# Substitutions in an antibody Fv against citrate lyase holo-[acyl-carrier protein] synthase

The starting design was an antibody Fv modelled against citrate lyase holo-[acyl-carrier protein] synthase from Peptoniphilus indolicus. All structures and binding effects described here were computed, and none was measured.

Target sequence: MEENLKDNIFNDGSRPSIVEVMDRREERVYQIRQLLNSENCVVCLKLNIPGEVKNNDWILKVFDKAVEKIDKKLLENGIDIEKKSVQNLKTGPEYIFSVIEDSKIIKEYMVEIEEETPIGRLYDIDVETADGSVSRQDINKEERKCFICDKPSKICSSSRAHSVEEMLAYISGLILNEIE

Starting Fv: VH: QVQLVQSGAEVKKPGASVKVSCKASGYDFDFNTIHWVRQAPGQGLEWMGTILPAFGRTNYAQKFQGRVSMTRDTSTSTVYMELSSLRYEDTAVYYCAREQDPFVTVKVTRGGIGLEYWGQGTLVTVSS VL: QSVLTQPASVSGSPGQSITISCTGTSSEVGSLMFVSWYQQHPGKAPKLMIYEVNKRASGVSSRFSGSKSGNTASLTISGLQAEDEADYYCFSDLSNGGYVFGGGTKLTVL

Folding the sequences together gives this model.
């Protein structure tokens, strides 16, 4: 596969300001809090895209496929969604929904979706409860892996092992293979 | 059914202030951004600003910064737009409009920035 | 005037197709991913026709379509009918936050 850093699929799209990103994060926390109760959990899908471009047609296609995978997994396991929100935002597309089900079971399903294909490393699927987030460690799963080197994402990110350009080129290849 | 019902027409003198109300019903008031848009006679639409009721967070068009104030009352599901230091050129119909619902049924629509629901408009006339 | 430029007027005959453009600068208008289009008949509130560039609002005829290329968004009306005679506005987010309407286009059906 030819690497094409100048023609990657992240040259065009929305470029939110830091203020817009922080405002959306606050709004998202509020939305999740309003959905939560003692019997449910709330799931939030975002995409983990490095760099300034947070939304474009390619990102939307990846997002729509991730939504389909989540909905299919829930349906196959007889899980009904209480309330859902699908938003196409300048800061990136988001899927937020609630279910009445054991949050660890839901987390297991979400981790399966994240791991079943290479593009799943772009999925950032959080499971929230009234008592806090459900971690991979809560269900005996390993930390998320870096896109490129398969090291834990935290270690790879904090050491700046890969440039943004390198990550975007790799991600462009993943998206093009998945959409086709 | 989503409805936005605005207060009635007003006549004001130059230098006064006007406060237009927009009462929302049929949806979860806190989650949906309200836009204010005006239209002077014979002219185009002009965006004035937004308010997100959950936080009372506002964003104003530069032209109106310092003269406009947008507030909400969550107990009555009502937003307000107040324009001060009125001039003759502020004579316009003032609309409130709501963005598409961010919470949808499984099959129907995705939430977005499109202004799907509009109030009936409030004519504000500035004359001496 | 507006950072989104529309032609002041366009005209067409019944059955024809017409296109209304909405052009912004890349420095003031973002990606145009969130452009929406509004139809307004005299004395009435605007009506949402197209959102997110090319998605039709509920109940809007398939004769209305949207697209974008570069810094220009377009509204196309095919099979022009008398009731399409109205003012049309594009609406977009700005790079610095906030929103703007285009100047509006009066469509006349001859």
């Amino acid at each position: 596969m030819e690497e094409n850093l100048k023609d990657n699929i992240f040259n065009d799209g929305s470029r939110p300001s830091i203020v817009e990103v922080m405002d959306r994060r606050e709004e998202r926390v509020y939305q999740i809090r309003q959905l939560l109760n003692s019997e449910n959990c709330v799931v939030c899908l975002k995409l983990n895209i490095p760099g300034e471009v947070k939304n474009n047609d390619w990102i939307l296609k990846v997002f729509d496929k991730a939504v389909e995978k989540i909905d299919k997994k829930l349906l196959e396991n007889g899980i009904d969604i209480e309330k859902k929100s699908v938003q196409n935002l300048k800061t990136g597309p988001e899927y937020i929904f609630s279910v009445i089900e054991d949050s660890k079971i839901i987390k297991e399903y979400m981790v399966e979706i994240e791991e079943e294909t290479p593009i799943g490393r772009l999925y950032d699927i959080d499971v929230e409860t009234a008592d806090g987030s459900v971690s991979r460690q809560d269900i005996n799963k390993e930390e998320r892996k870096c896109f490129i080197c398969d090291k834990p994402s935290k270690i790879c990110s904090s050491s700046r092992a890969h440039s943004v350009e390198e990550m975007l080129a790799y991600i462009s290849g993943l998206i093009l293979n998945e959409i086709e | 059914q989503v409805q936005l019902v605005q207060s009635g027409a007003e006549v004001k003198k130059p230098g006064a202030s006007v406060k237009v109300s927009c009462k929302a019903s049929g949806y979860d008031f806190d989650f949906n951004t309200i836009h204010w848009v005006r239209q002077a006679p014979g002219q185009g639409l002009e965006w004035m600003g937004t308010i997100l009721p959950a936080f009372g967070r506002t964003n104003y068009a530069q032209k109106f910064q310092g003269r406009v104030s947008m507030t909400r009352d969550t107990s009555t599901s009502t937003v307000y737009m107040e324009l001060s230091s009125l001039r003759y050129e502020d004579t316009a119909v003032y609309y409130c409009a709501r963005e598409q619902d961010p919470f949808v049924t499984v099959k129907v629509t995705r939430g977005g920035i499109g202004l799907e629901y509009w109030g009936q408009g409030t004519l504000v006339t500035v004359s001496s | 005037q507006s950072v989104l430029t529309q032609p002041a007027s366009v005209s067409g005959s019944p059955g024809q197709s017409i296109t209304i453009s909405c052009t912004g600068t890349s420095s003031e208008v973002g990606s145009l991913m969130f452009v929406s289009w509004y139809q307004q008949h005299p004395g009435k509130a605007p009506k949402l026709m197209i959102y997110e560039v090319n998605k039709r609002a509920s109940g809007v005829s398939s004769r209305f379509s949207g697209s974008k290329s570069g810094n220009t968004a377009s509204l196309t009306i095919s099979g022009l009918q008398a009731e399409d005679e109205a003012d049309y506005y594009c609406f977009s987010d700005l790079s610095n936050g906030g929103y703007v309407f285009g100047g509006g286009t009066k469509l006349t059906v001859l």

Numbering is sequential along each chain. H: and L: mark the binder's heavy and light chains, and unprefixed residues belong to the target.

CDR-H1 and CDR-H2 lay along a target helix, with H:F31 against Y30, Q31 and Q34, and H:R57 forming salt bridges to D23, E26 and E27. CDR-H3 followed the K84–N88 strand through backbone hydrogen bonds, while H:F103 reached Q31 and L35 and H:R110 paired with D64. The light chain covered neighbouring loops, where L:F34 met N88, L89 and K90, and L:D93 formed a salt bridge with K90.

## Trial 1: H:I113H

H:I113H made a better predicted binder than the starting design and became the current lead. The CDR-H3 isoleucine had no persistent target contact, whereas histidine hydrogen-bonded to the N88 backbone. H:V104 also settled against K84. A polar ring can satisfy an exposed backbone group as a hydrocarbon cannot, which probably explains the gain.

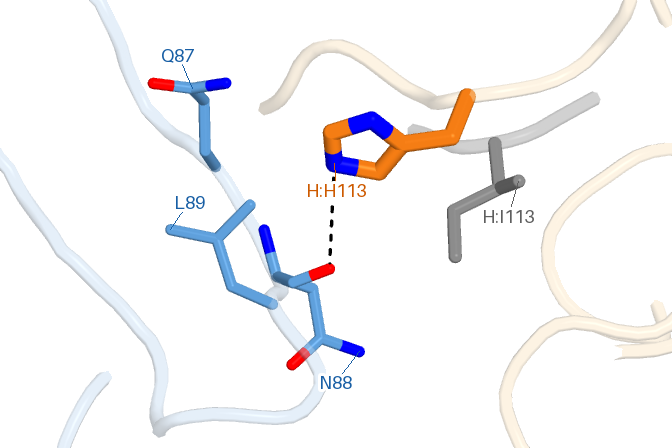
H:I113H beside Q87, N88 and L89, with the old side chain gray, the new one orange and target residues blue. These views use one predicted model apiece and draw its polar contacts as dashes; the discussion ignores those that don't recur across predictions.

## Trial 2: H:L52F/H:V106D/H:G111S

With H:L52F/H:V106D/H:G111S, predicted binding was stronger, and all three were carried forward. Serine 111 in CDR-H3 kept glycine's backbone pairing with V86, extended it to N88, and added a side-chain hydrogen bond to the V86 backbone. H:F52 rested against E27 as leucine had, while H:D106 lost valine's backbone hydrogen bond to K84. Fuller pairing with the strand is a plausible cause, although no substitution was tested alone.

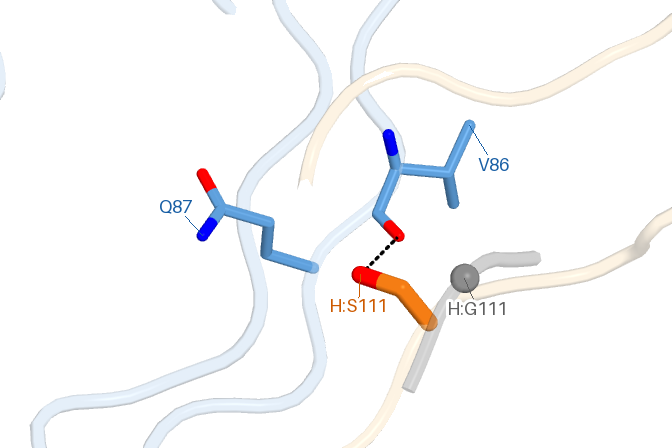
H:G111S with target residues V86 and Q87.

## Trial 3: H:F31M

H:F31M ranked about level with the current lead and was not kept. Methionine preserved the CDR-H1 contacts with Y30 and Q31 but missed Q34, and H:V104 lost touch with V86. A flexible hydrophobic chain apparently served this helix face as well as an aromatic ring.

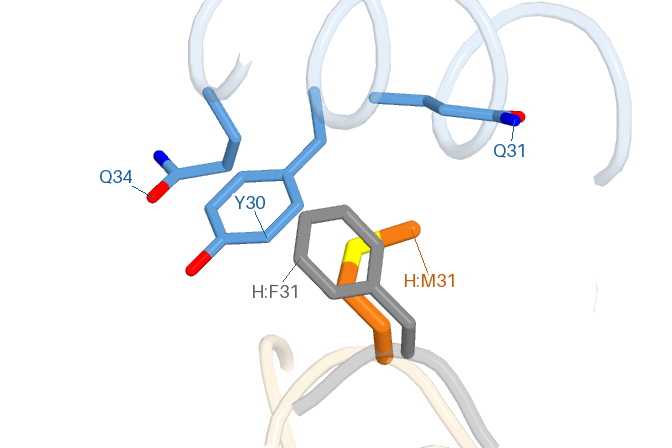
H:F31M with target residues Y30, Q31 and Q34.

## Trial 4: H:F31M/H:T109G/L:G30E

H:F31M/H:T109G/L:G30E left predicted binding essentially unchanged, so the current lead stayed. This time methionine reached Y30, Q31 and Q34. H:G109 only grazed V86, like threonine before it, and H:V104 again lost V86. In CDR-L1, glutamate replaced a non-contacting glycine, lying against S14 and R15 and hydrogen-bonding to the R15 backbone. These extra loop contacts brought no net benefit in this combination.

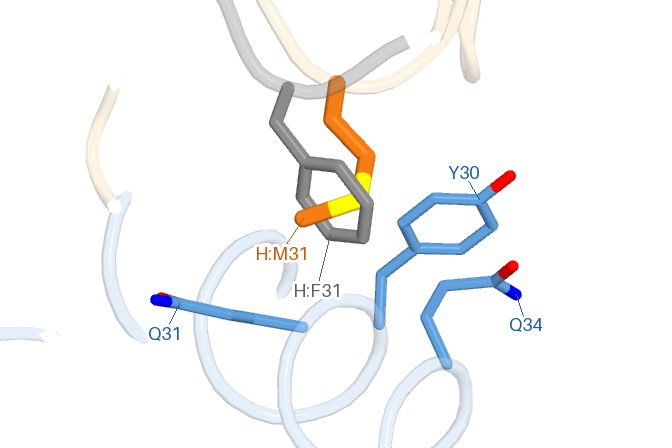
H:F31M shown beside Y30, Q31 and Q34 of the target.

## Trial 5: L:S95F

L:S95F performed about the same in silico and was set aside. Both serine and phenylalanine at this CDR-L3 position merely brushed K90, so the larger ring seemingly found little surface to bury.

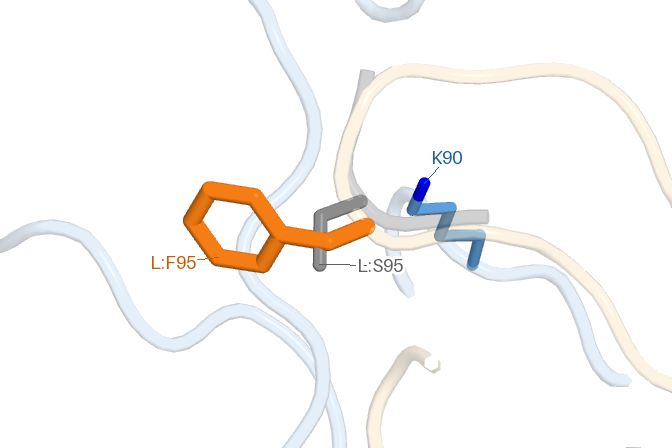
L:S95F with target residue K90.

## Trial 6: H:D30G/L:S31V/L:S95R

H:D30G/L:S31V/L:S95R was a comparable predicted binder and did not replace the current lead. Glycine gave up the CDR-H1 aspartate's hydrogen bond to Y30. L:V31 added D12 to the existing G13 contact, and L:R95 made a backbone hydrogen bond to K90 but put positive charge near R15. Elsewhere, H:F103 gained K84, H:V104 lost V86 and H:S111 lost its pairing with N88. Gains and losses may have cancelled.

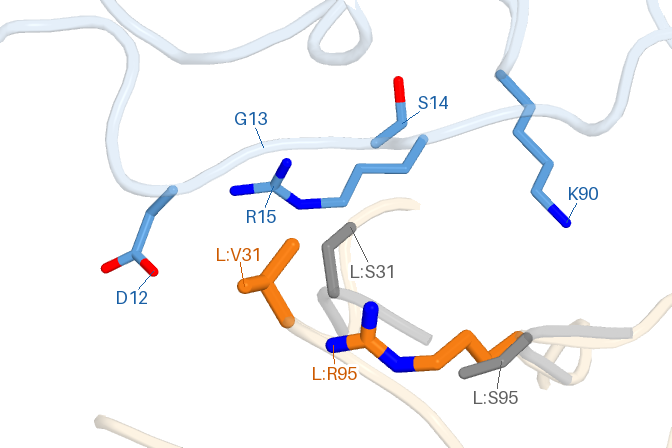
L:S31V/L:S95R with target residues D12, G13, S14, R15 and K90.

## Trial 7: H:V104I

H:V104I was not expected to change affinity appreciably, and valine stayed. Isoleucine reproduced the backbone hydrogen bond with K84 and the packing against K84 and V86. Both side chains are β-branched and suit an extended backbone, so the exchange was conservative.

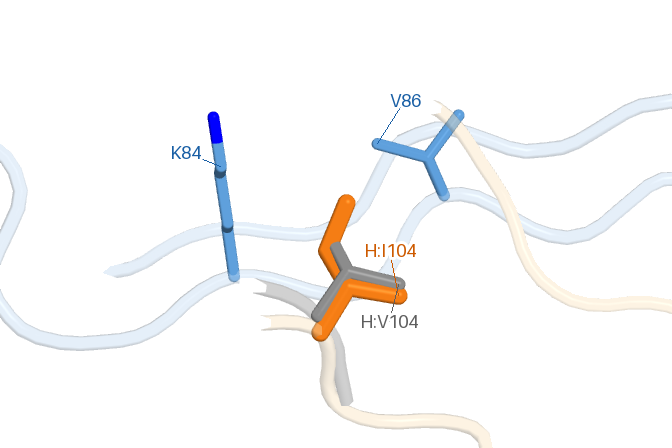
H:V104I with target residues K84 and V86.

## Trial 8: H:F103I/H:R110Y/L:E52S

H:F103I/H:R110Y/L:E52S underperformed in silico and was dropped. H:F103 had bridged helix and strand through Q31, L35, K83 and S85, but isoleucine only skimmed K84. Tyrosine lost H:R110's salt bridge to D64 and its contacts with L60, V86 and N88. In CDR-L2, serine lost glutamate's hydrogen bond to N88.

CDR-H1 also loosened from Y30 and Q31. New contacts from H:H113 to K90 and L:F34 to S14 evidently did not compensate. Any of the three substitutions could have contributed.

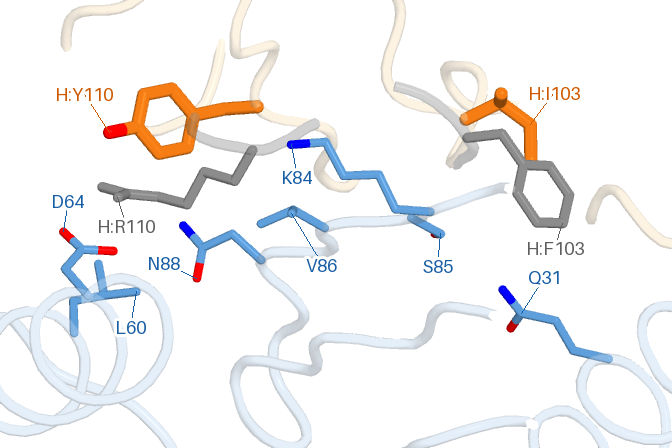
H:R110Y/H:F103I with target residues Q31, L60, D64, K84, S85, V86 and N88.

## Trial 9: H:F31K/H:R57V/H:S111K

H:F31K/H:R57V/H:S111K ranked far worse and was discarded. Valine in CDR-H2 could not replace arginine's salt bridges to D23, E26 and E27, and touched V19 instead. H:K111 lost serine's hydrogen bonds to the strand, and H:K31 retained only Y30. The Fv shifted on the target, with L:K68 now pairing with D57. Weakening the helix and strand attachments together probably caused the move, but their shares cannot be separated.

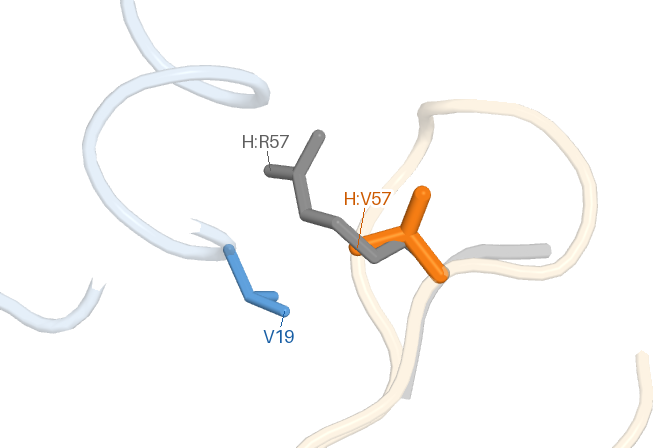
H:R57V with target residue V19, the old binder being overlaid on the new pose.

## Trial 10: H:D30V/H:T109V/H:R110I

H:D30V/H:T109V/H:R110I was expected to reduce affinity and was not retained. Isoleucine lay along V86, Q87 and N88, but lacked arginine's reach to L60 and its charge for D64. H:V30 touched Y30 without a hydrogen bond, H:V109 lost a marginal V86 contact, and H:V104 also left V86. Since the H:D30 bond had gone without a net penalty in trial 6, losing the arginine is the likelier cause.

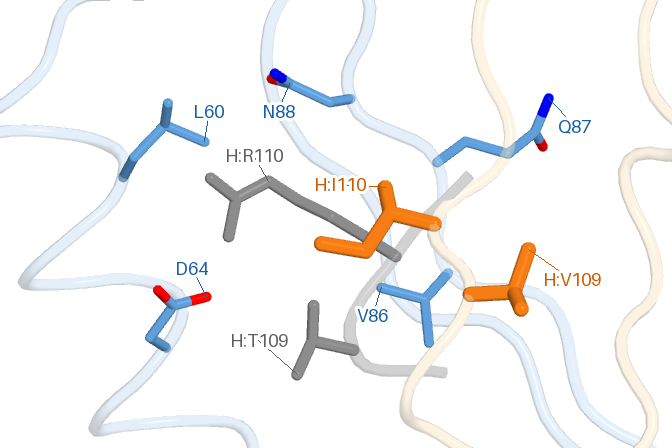
H:R110I/H:T109V with target residues L60, D64, V86, Q87 and N88.

## Trial 11: H:F31M/H:N32L/H:G112S

H:F31M/H:N32L/H:G112S outperformed the current lead in silico and took its place. Serine 112 hydrogen-bonded to the N88 backbone, where glycine had made no lasting contact, and H:H113 gained a bond to the K90 backbone. H:M31 kept phenylalanine's helix contacts and added a backbone hydrogen bond to Q31. Neither residue at H:32 engaged the target.

Nearby contacts rearranged: H:V108 met K84 as H:V104 left it, H:P102 traded its S85 hydrogen bond for packing, and H:F55 lost E27. H:F31M alone had been neutral, making the serine an attractive explanation, though an indirect effect of H:L32 or of the combination remains possible.

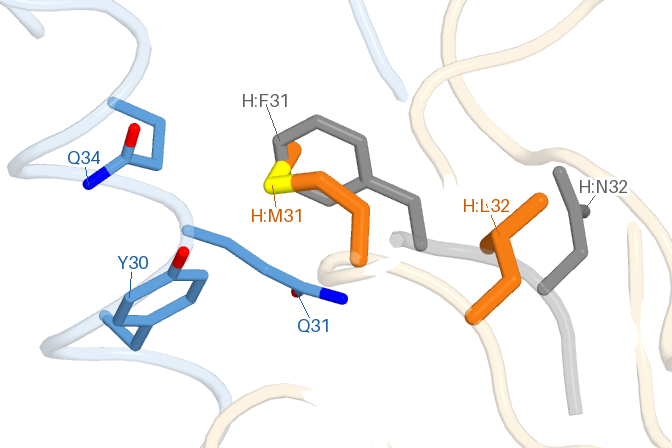
H:F31M/H:N32L with target residues Y30, Q31 and Q34.

## Trial 12: H:K107E

H:K107E ranked about the same as the current lead and was not adopted. The CDR-H3 lysine had only grazed K84, and glutamate made no consistent contact. This position was probably too peripheral for a charge reversal to matter.

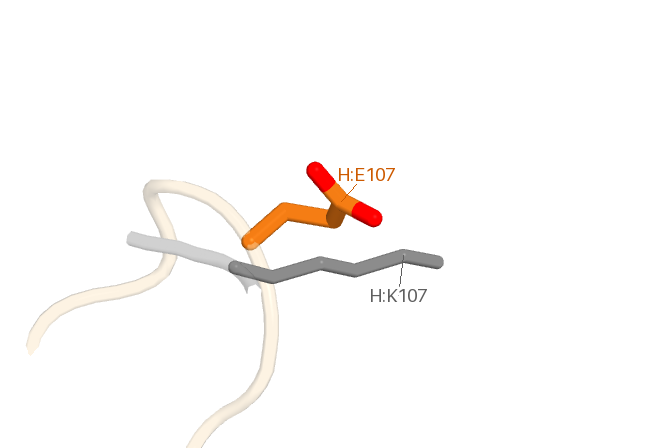
H:K107E, with no target residue close enough to be drawn.

## Trial 13: H:A54L/H:F103Q/L:M33Y

H:A54L/H:F103Q/L:M33Y produced a far poorer predicted binder and was rejected. Glutamine surrendered phenylalanine's packing with Q31, L35 and S85, leaving only a glancing contact with K84. H:L54 still touched Y30, and the CDR-L1 tyrosine met N56 and D57, where methionine had met N55 and N56. H:D30 lost Y30, and H:M31 lost its bond to Q31.

As in trial 8, removing H:F103 coincided with a looser CDR-H1. The ring may brace both loops, although the bulkier H:L54 and L:Y33 could share responsibility.

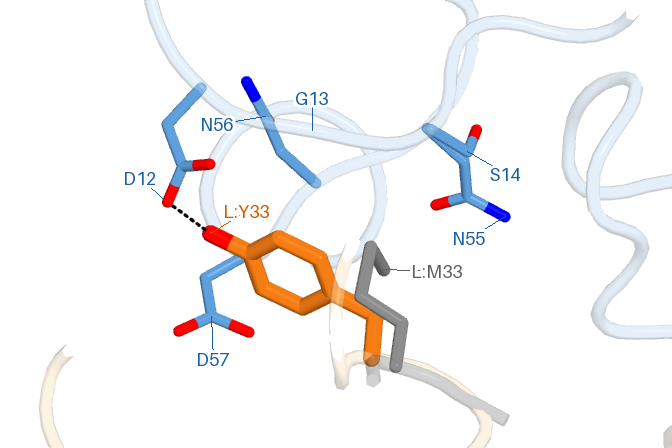
L:M33Y with target residues D12, G13, S14, N55, N56 and D57.

## Trial 14: H:F52Y/H:P102K/H:V108E

Predicted binding held roughly steady with H:F52Y/H:P102K/H:V108E, and the current lead stood. Tyrosine maintained the E27 contact. Lysine, replacing a CDR-H3 proline against S85 and Q87, touched Q31 and Q87 and made a backbone hydrogen bond to S85, but approached the like-charged R24. H:E108 lost valine's K84 contact. H:F55 and H:V104 recovered packing while H:M31 lost its Q31 bond, suggesting an even trade.

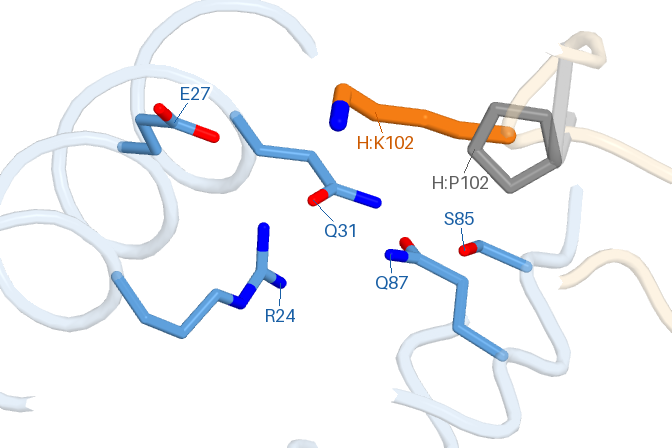
H:P102K with target residues R24, E27, Q31, S85 and Q87.

## Trial 15: H:F52Y/H:S112R/L:F34W

Predicted binding was weaker with H:F52Y/H:S112R/L:F34W, so none was kept. Arginine gained a salt bridge to E27 and contacts with Q87 and L89, but sat near R24 and gave up serine's bond to the N88 backbone. Tryptophan kept N88, L89 and K90 while exchanging S14 for N55, and H:Y52 again touched E27. H:R110 lost N88, H:V108 lost K84 and H:M31 lost its Q31 bond. H:F52Y had been tolerated in trial 14, so crowding or repulsion from the other two is a reasonable guess.

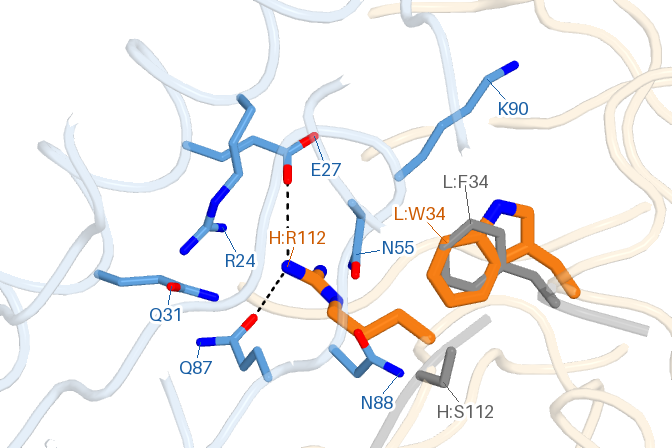
L:F34W/H:S112R with target residues R24, E27, Q31, N55, Q87, N88 and K90.

## The final design and what the target favors

The best design came from trial 11. It carried H:F31M/H:N32L/H:L52F/H:V106D/H:G111S/H:G112S/H:I113H with an unchanged light chain, ranked far better than the start, and had a confidently predicted interface.

Final Fv: VH: QVQLVQSGAEVKKPGASVKVSCKASGYDFDMLTIHWVRQAPGQGLEWMGTIFPAFGRTNYAQKFQGRVSMTRDTSTSTVYMELSSLRYEDTAVYYCAREQDPFVTDKVTRSSHGLEYWGQGTLVTVSS VL: QSVLTQPASVSGSPGQSITISCTGTSSEVGSLMFVSWYQQHPGKAPKLMIYEVNKRASGVSSRFSGSKSGNTASLTISGLQAEDEADYYCFSDLSNGGYVFGGGTKLTVL

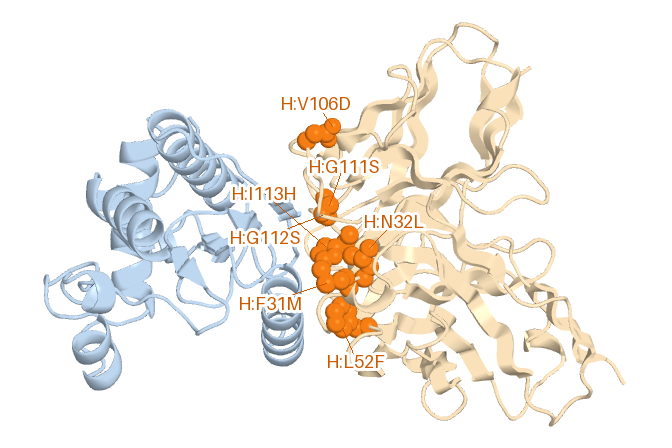
The final complex, with the target pale blue, the binder pale orange and side chains differing from the start shown as orange spheres.

The predictions favor polar CDR-H3 residues that hydrogen-bond to the target backbone from V86 to K90: serines at H:111 and H:112, and histidine at H:113. Only the histidine's benefit was isolated. They also favor arginine at H:57 for the acidic D23/E26/E27 patch, arginine at H:110 for D64, and phenylalanine at H:103 between helix and strand, though these were only replaced alongside other residues.

Around Y30, either phenylalanine or methionine suited H:31. The light chain supported N88 and K90 through L:F34, L:E52 and L:D93, while the substitutions tried at L:95, H:104 and H:107 made little difference. The modelled results argue against removing the two arginines, giving up the H:103 ring, or putting long basic side chains at H:111 or H:112, even where a new salt bridge forms.